The target was a bacterial transcriptional regulator of the MerR family.

Target sequence: MNVSEFSKHMGVNPHTVRYYDKLGLLDDVYRLPSGHRYFQEKDIAWFEFIQRLKGTGMPIEKIRIYAALRKEGKKTLASRQDMLKEHSAKLQQKIQIEQQHLVKLNDKINLYQCALDGKISLD

Starting binder sequence: SDAEEAIEELKRQRRKLERQSESISGEAKRKVDKLLDEVKDLLEELEKYLDGDMDEDEFADIMFDIHVKFEKMQELIDEARDEAFDEAMDN

The two are predicted to dock like this:
Amino acid sequence: MNVSEFSKHMGVNPHTVRYYDKLGLLDDVYRLPSGHRYFQEKDIAWFEFIQRLKGTGMPIEKIRIYAALRKEGKKTLASRQDMLKEHSAKLQQKIQIEQQHLVKLNDKINLYQCALDGKISLD
Amino acid sequence: SDAEEAIEELKRQRRKLERQSESISGEAKRKVDKLLDEVKDLLEELEKYLDGDMDEDEFADIMFDIHVKFEKMQELIDEARDEAFDEAMDN
């Protein structure tokens, strides 16, 4: 795939793909003899992974560091794992906030039900 | 062009965050408003690319800066909304 085809496939603007590549987020994109970028299945899988990290709230600066470590190969596996553990912990905190909000909402619903049943007054 | 579409997409994202910021107040609102102004200025810089006054490396650097600022704005808005939700449920 060329840049235009890859961008359409991933649902992003070609300038987004180019700036990702410029910033080092994309790893070893193949160059045709013409010098043009050629995107492969591995680039789709990697781009999807980046999009999932972004979608769960990982800052783009952290994703950039992760990508740089990945390029160094297996010797950075522990460092990359630590970054994902940190992100997982932050995501867990966001989930806990939503769970707490759900509990409070359910308590409010129960209070309204008590008022509708004539057990209390909400004046 | 692709560059025009990219700039327009960033402008849409800025407008979306601006609308979200209407539901918050206080210090968070002031910080988001400042970041919105900074992004507006950076979007005007990106227009130089369309005129040939900017190279692709500069364009990419400014795009990155805008995205970092968007992330900061979203974080401020989310925190303020969580606090407002807690306050509303406690009353």
């Amino acid at each position: 795939m060329n840049v235009s085809e890859f961008s359409k496939h991933m649902g992003v603007n070609p300038h987004t793909v180019r700036y990702y590549d410029k910033l080092g987020l994309l790893d070893d994109v193949y160059r045709l003899p013409s010098g043009h970028r050629y995107f492969q299945e591995k680039d789709i899988a990697w781009f999807e992974f980046i999009q999932r990290l972004k979608g769960t709230g990982m800052p783009i600066e952290k994703i950039r560091i992760y990508a740089a470590l990945r390029k160094e190969g297996k010797k950075t596996l522990a460092s990359r794992q630590d970054m994902l553990k940190e992100h997982s912990a932050k995501l867990q905190q966001k989930i806990q906030i939503e769970q707490q909000h759900l509990v409070k909402l359910n308590d409010k619903i129960n209070l309204y039900q008590c008022a509708l049943d004539g057990k209390i007054s909400l004046d | 062009s692709d560059a025009e579409e990219a700039i327009e997409e960033l402008k849409r994202q800025r407008r979306k965050l601006e609308r979200q910021s209407e539901s918050i107040s206080g210090e968070a609102k002031r910080k988001v408003d400042k970041l919105l102004d900074e992004v507006k200025d950076l979007l005007e810089e990106l227009e130089k690319y369309l005129d040939g006054d900017m190279d692709e490396d500069e364009f990419a650097d400014i795009m990155f800066d805008i995205h970092v600022k968007f992330e900061k704005m979203q974080e401020l808005i989310d925190e303020a909304r969580d606090e407002a939700f807690d306050e509303a449920m406690d009353n």

All structures and effects described here were predicted by a structural model, and none was verified by measurement.

With E5Y/F59L in the binder, predicted binding was essentially unaffected. In helix 1, Y5 rested against target N13, which E5 had only grazed. In helix 3, L59 met target H15 as F59 had, although binder A3 and Y49 lost their packing there. Gains and losses may have cancelled, and the starting design remained the baseline.

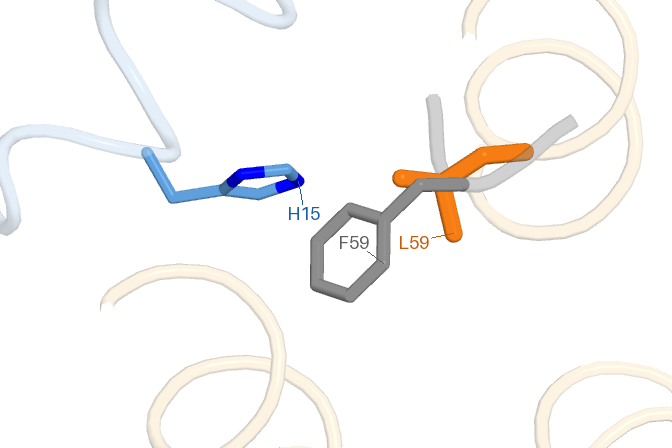
F59L beside target H15, with the old side chain in gray, the new one in orange and the target in blue. Here and below, any dashes link polar atoms that lie close in one sampled model; the discussion ignores those that don't recur across predictions.

Relative to the baseline, H67K seemed to leave modelled complex formation unchanged. H67, in helix 3, had packed against target Y19 and hydrogen-bonded to it, whereas lysine hardly reached it. Either the histidine contributed little or new contacts compensated, such as a salt bridge from binder D2 to target R18.

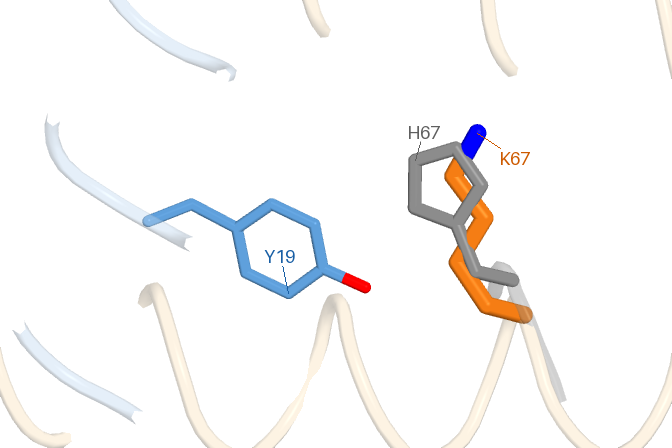
H67K next to target Y19.

F85R left the binder's predicted hold on the target far looser. F85, late in helix 3, had lain against target H101. The mutant could not be placed reliably on the target, so its contacts were unknown, but a flexible, charged side chain was plausibly a poor substitute for a hydrophobic ring.

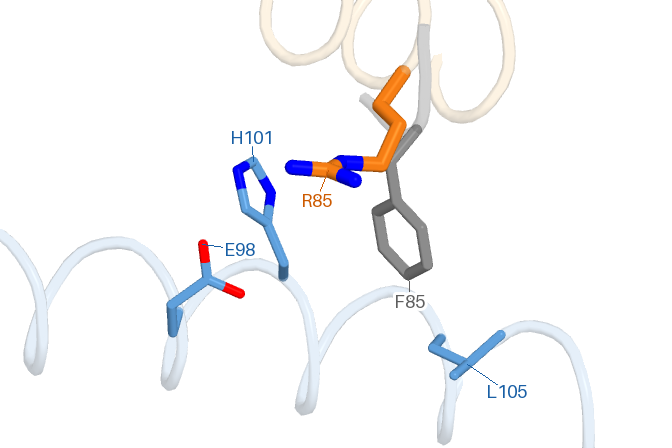
F85R with target E98, H101 and L105.

The H67W/F85T form was predicted to grip the target far less tightly, and again no dependable complex emerged. Tryptophan may have crowded target Y19, or threonine may have been too small to cover target H101. The two effects could not be separated.

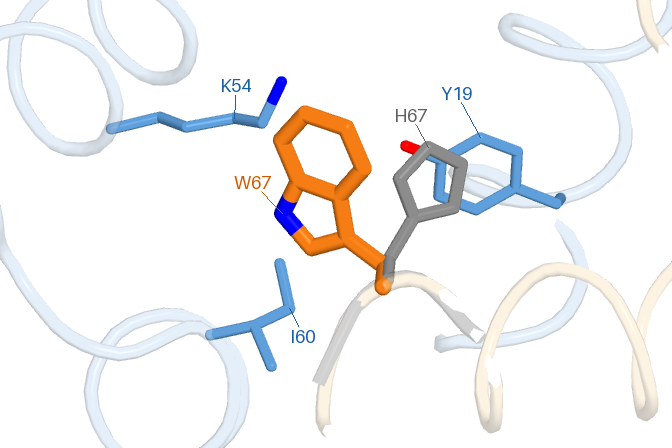
H67W among target Y19, K54 and I60.

With F59W/A60V, computed binding improved. In helix 3, W59 kept the contact with target H15, while V60 retained alanine's contacts with target Y19 and K22 and also reached L23. Larger nonpolar side chains probably filled this surface better, though neither could be credited alone. This mutant became the baseline.

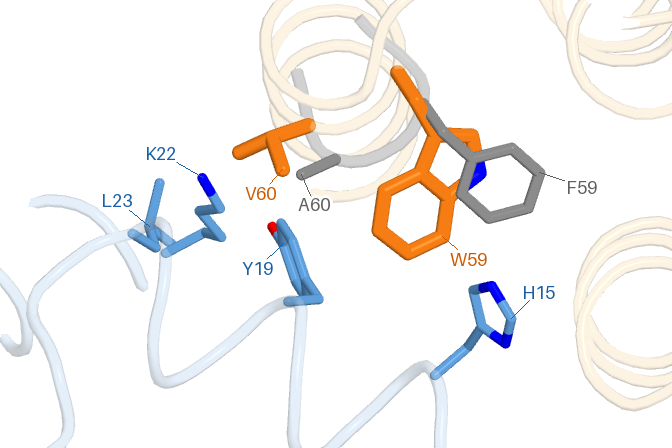
A60V and F59W with target H15, Y19, K22 and L23.

Against that baseline, D2E/F85M appeared to disfavor complex formation in the model. Binder D2 had touched target P14, and the longer E2 added contacts with target H15 and a salt bridge to R18. However, binder W59 lost its packing on target H15. M85 still met target H101, but without a flat ring. Either loss could have outweighed the added polar contacts.

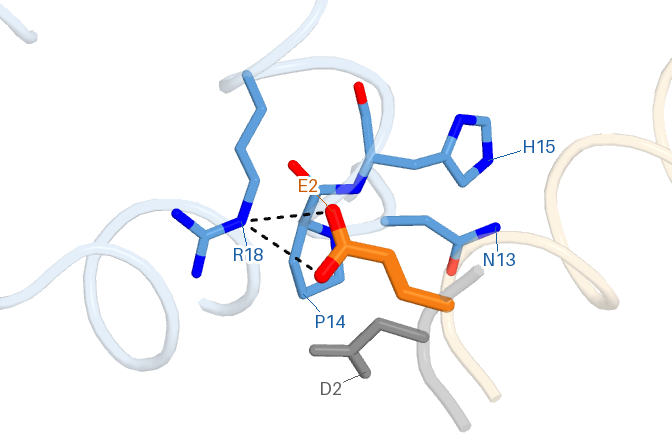
D2E near target N13, P14, H15 and R18.

D2H/E56W left the predicted hold about as it was. H2 touched target H15 as well as P14. Early in helix 3, W56 exchanged the glutamate's salt bridge to target K22 for packing across target H15, R18, Y19 and K22. The wider contact perhaps only repaid the lost charge pairing, and the baseline stood.

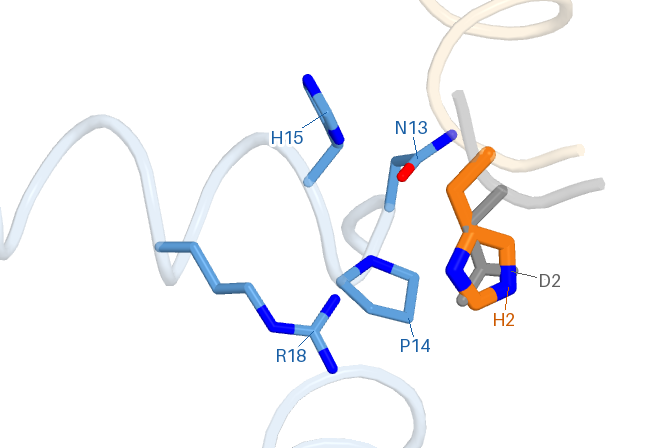
D2H near target N13, P14, H15 and R18.

The A6L/F64Y form gripped the target more tightly in the prediction. In helix 1, L6 reached target N13 in addition to H15, which alanine had already touched. In helix 3, Y64 stayed against target L23 and I60, but replaced phenylalanine's packing on target E61 and R64 with a hydrogen bond to E61. Either the added bulk or the new bond could have helped, and both mutations were carried forward.

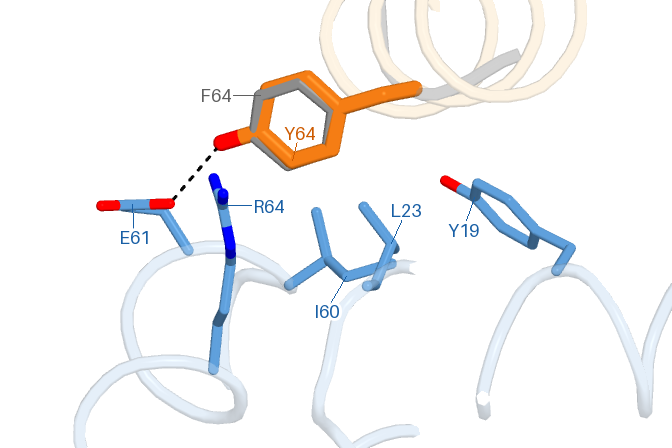
F64Y among target Y19, L23, I60, E61 and R64.

With D61P, predicted binding improved. Neither aspartate nor proline at this helix 3 position made lasting contact with the target. Nearby, binder E56 and W59 gained packing on target R18, and E56 formed a salt bridge with target R37. Proline usually disturbs a helix, so it may have shifted these neighbors favorably, though the contacts did not establish how. P61 joined the baseline.

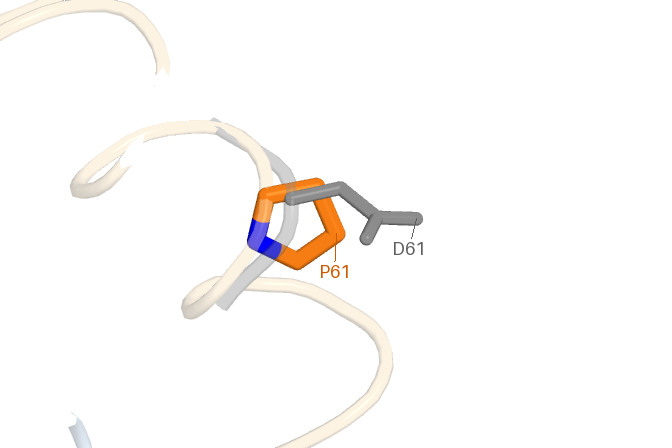
D61P, with no target residue close enough to be drawn.

Compared with the updated baseline, E56Y/D82N seemed to disfavor modelled complex formation. Y56 kept the packing on target R18 and K22 and hydrogen-bonded to H15, but gave up the salt bridge to target R37. Binder W59 also lost target R18. N82 stayed against target H101 while removing a like-charge pairing with target E98, which made position 56 the likelier source of the cost.

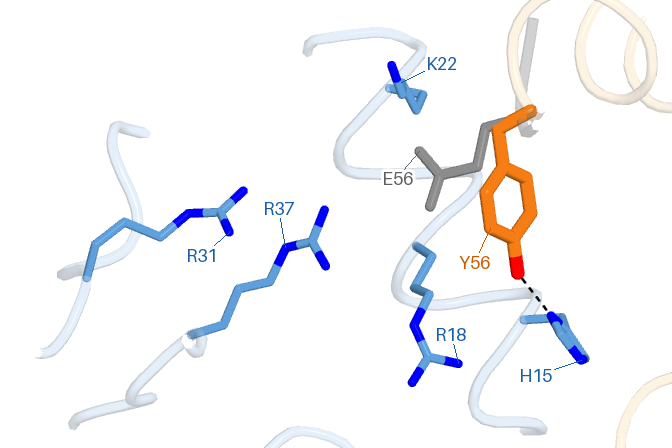
E56Y with target H15, R18, K22, R31 and R37.

Y64F left the computed hold much as it was. Phenylalanine covered target Y19, L23 and I60 just as tyrosine had, lacking only the hydrogen bond to target E61. The hydroxyl therefore seemed dispensable, hinting that A6L had supplied the earlier gain, although that comparison predated P61. The baseline kept Y64.

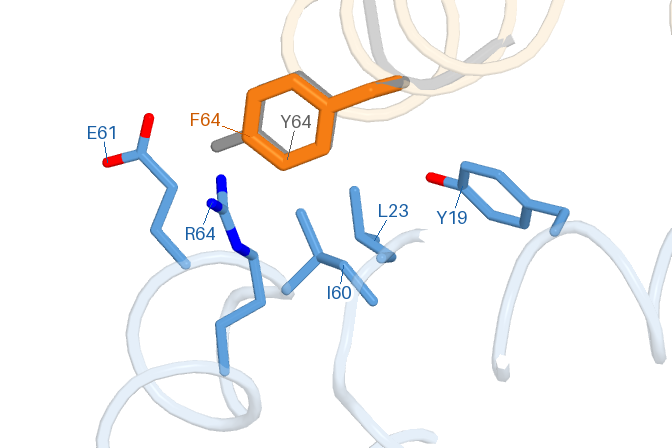
Y64F among target Y19, L23, I60, E61 and R64.

The E56F/Y64G form was predicted to grip far less tightly. G64 made a backbone hydrogen bond to target Y19 but had no side chain to cover target L23 and I60, and binder E71 also lost its packing on I60. F56 stayed on target R18 and K22 without the salt bridge to R37. Since the mutant containing the similar Y56 had suffered less, much of the damage probably came from replacing the ring at 64 with glycine, a poor helix former.

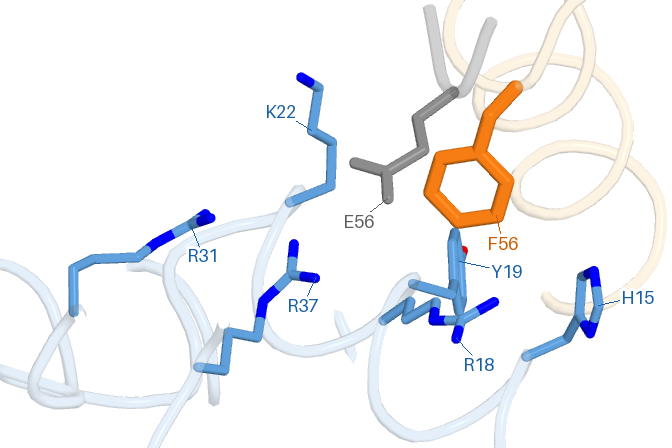
E56F with target H15, R18, Y19, K22, R31 and R37.

With D57A/D90N, modelled binding was largely unaffected. A57 lost the salt bridge to target K22, and N90, at the end of helix 3, lost the one to target K104. Both pairings seemed to contribute little, as is common where water competes for charged groups. Neither mutation was kept.

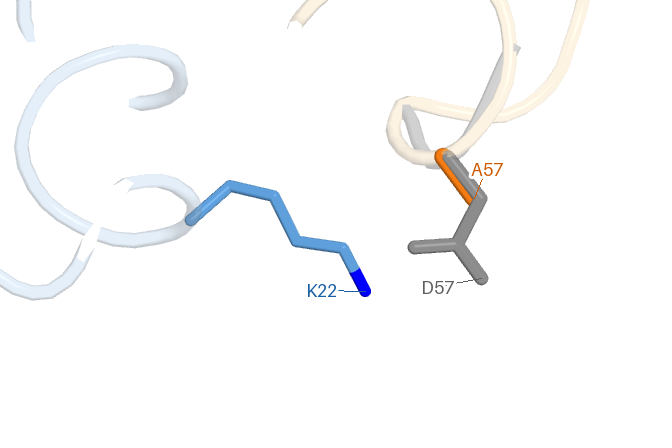
D57A beside target K22.

Relative to the baseline, V60N strongly disfavored predicted complex formation. Asparagine still lay against target Y19 and K22, as valine had, but binder W59 lost contact with target R18. The site probably needed a nonpolar side chain, since an amide pressed against a ring and a lysine's aliphatic stem sheds water without gaining hydrogen bonds in return.

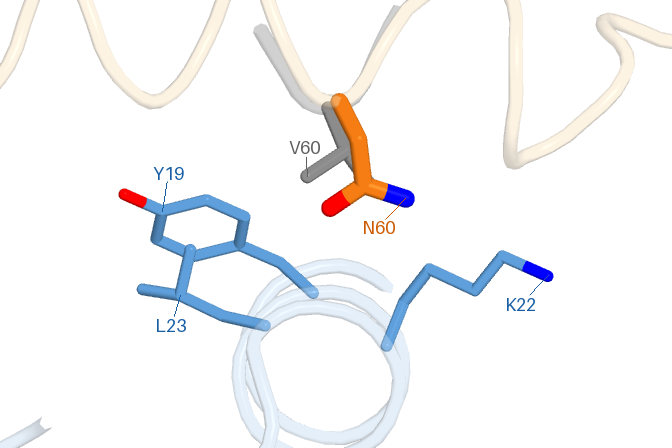
V60N with target Y19, K22 and L23.

E56R/F85V left the expected hold looser than the baseline's. Where E56 had engaged target R18, K22 and R37, R56 made no stable contact, plausibly repelled by those positive charges. Binder W59 shifted from target H15 and R18 to K22. V85 still touched target H101, but its smaller surface may have added to the loss.

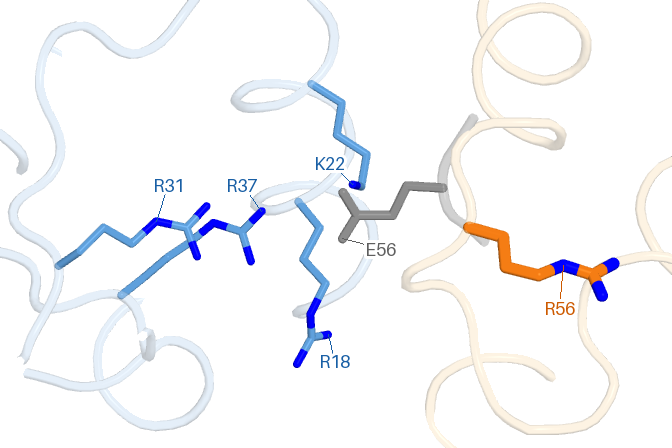
E56R near target R18, K22, R31 and R37.

The D57E/D90N form gripped about as tightly as the baseline in the model. E57 preserved the salt bridge to target K22 and added packing there, while N90 only brushed target K104. Position 57 thus appeared to tolerate either losing or lengthening its acidic side chain, and the baseline was unchanged.

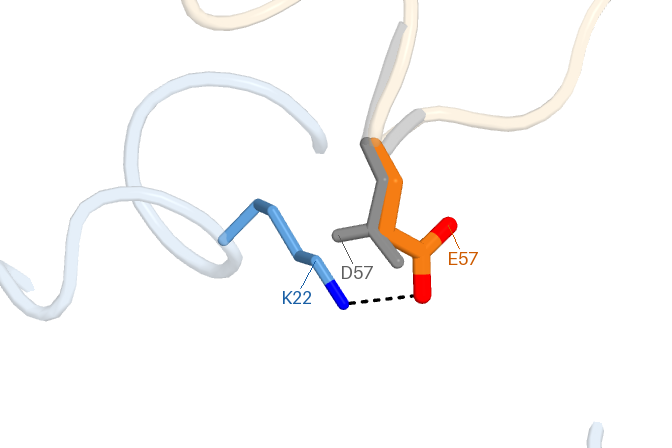
D57E beside target K22.

With D86S/M89I, predicted binding suffered. Near the end of helix 3, D86 had hydrogen-bonded to target H101 and formed a salt bridge with K104, whereas serine offered only a hydrogen bond to K104. I89 touched target K104 but not L105, which the longer methionine had reached. Lost charge, lost reach or both could have been responsible.

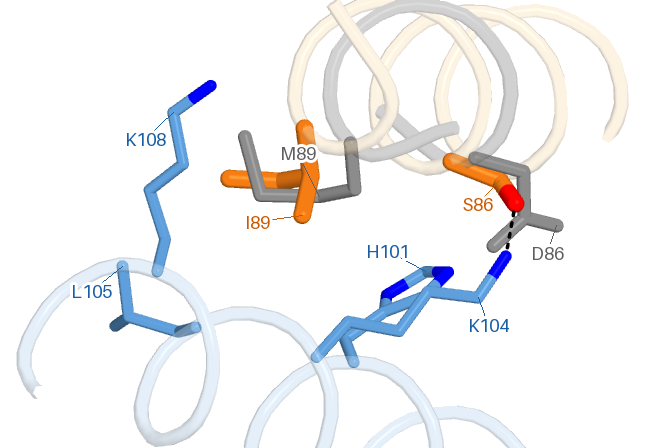
M89I and D86S with target H101, K104, L105 and K108.

The best design overall was A6L/F59W/A60V/D61P/F64Y. It was predicted to bind far better than the starting design, with a confidently modelled interface.

Final binder sequence: SDAEELIEELKRQRRKLERQSESISGEAKRKVDKLLDEVKDLLEELEKYLDGDMDEDEWVPIMYDIHVKFEKMQELIDEARDEAFDEAMDN

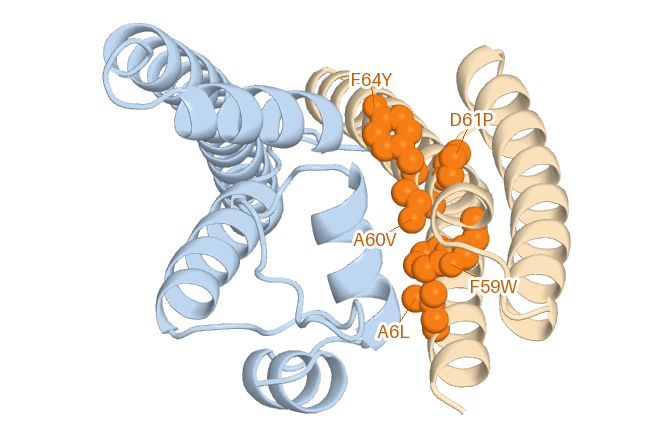
The whole final complex, with the target in pale blue, the binder in pale orange and the side chains that differ from the start as orange spheres.

The predictions favored a binder that engaged two target patches, mainly through helix 3. At the first, they favored a small nonpolar V60 against target Y19 and K22, and an aromatic ring, tyrosine or phenylalanine, at binder position 64 over target Y19, L23 and I60. Binder W59 and L6 covered target H15, though each arrived with a second mutation. Acidic E56 appeared to suit the basic target residues R18, K22 and R37, and binder P61 helped, apparently indirectly.

At the second patch, the predictions favored binder F85 against target H101, as every mutant that replaced it fared worse. They also favored keeping the acidic D86 and the long, nonpolar M89 together, facing target H101, K104 and L105. The salt bridges from binder positions 57 and 90 seemed optional. The clearest things to avoid in the binder were a polar amide at 60 and arginine at 85, followed, on the evidence of double mutants only, by glycine at 64 and a positive charge at 56.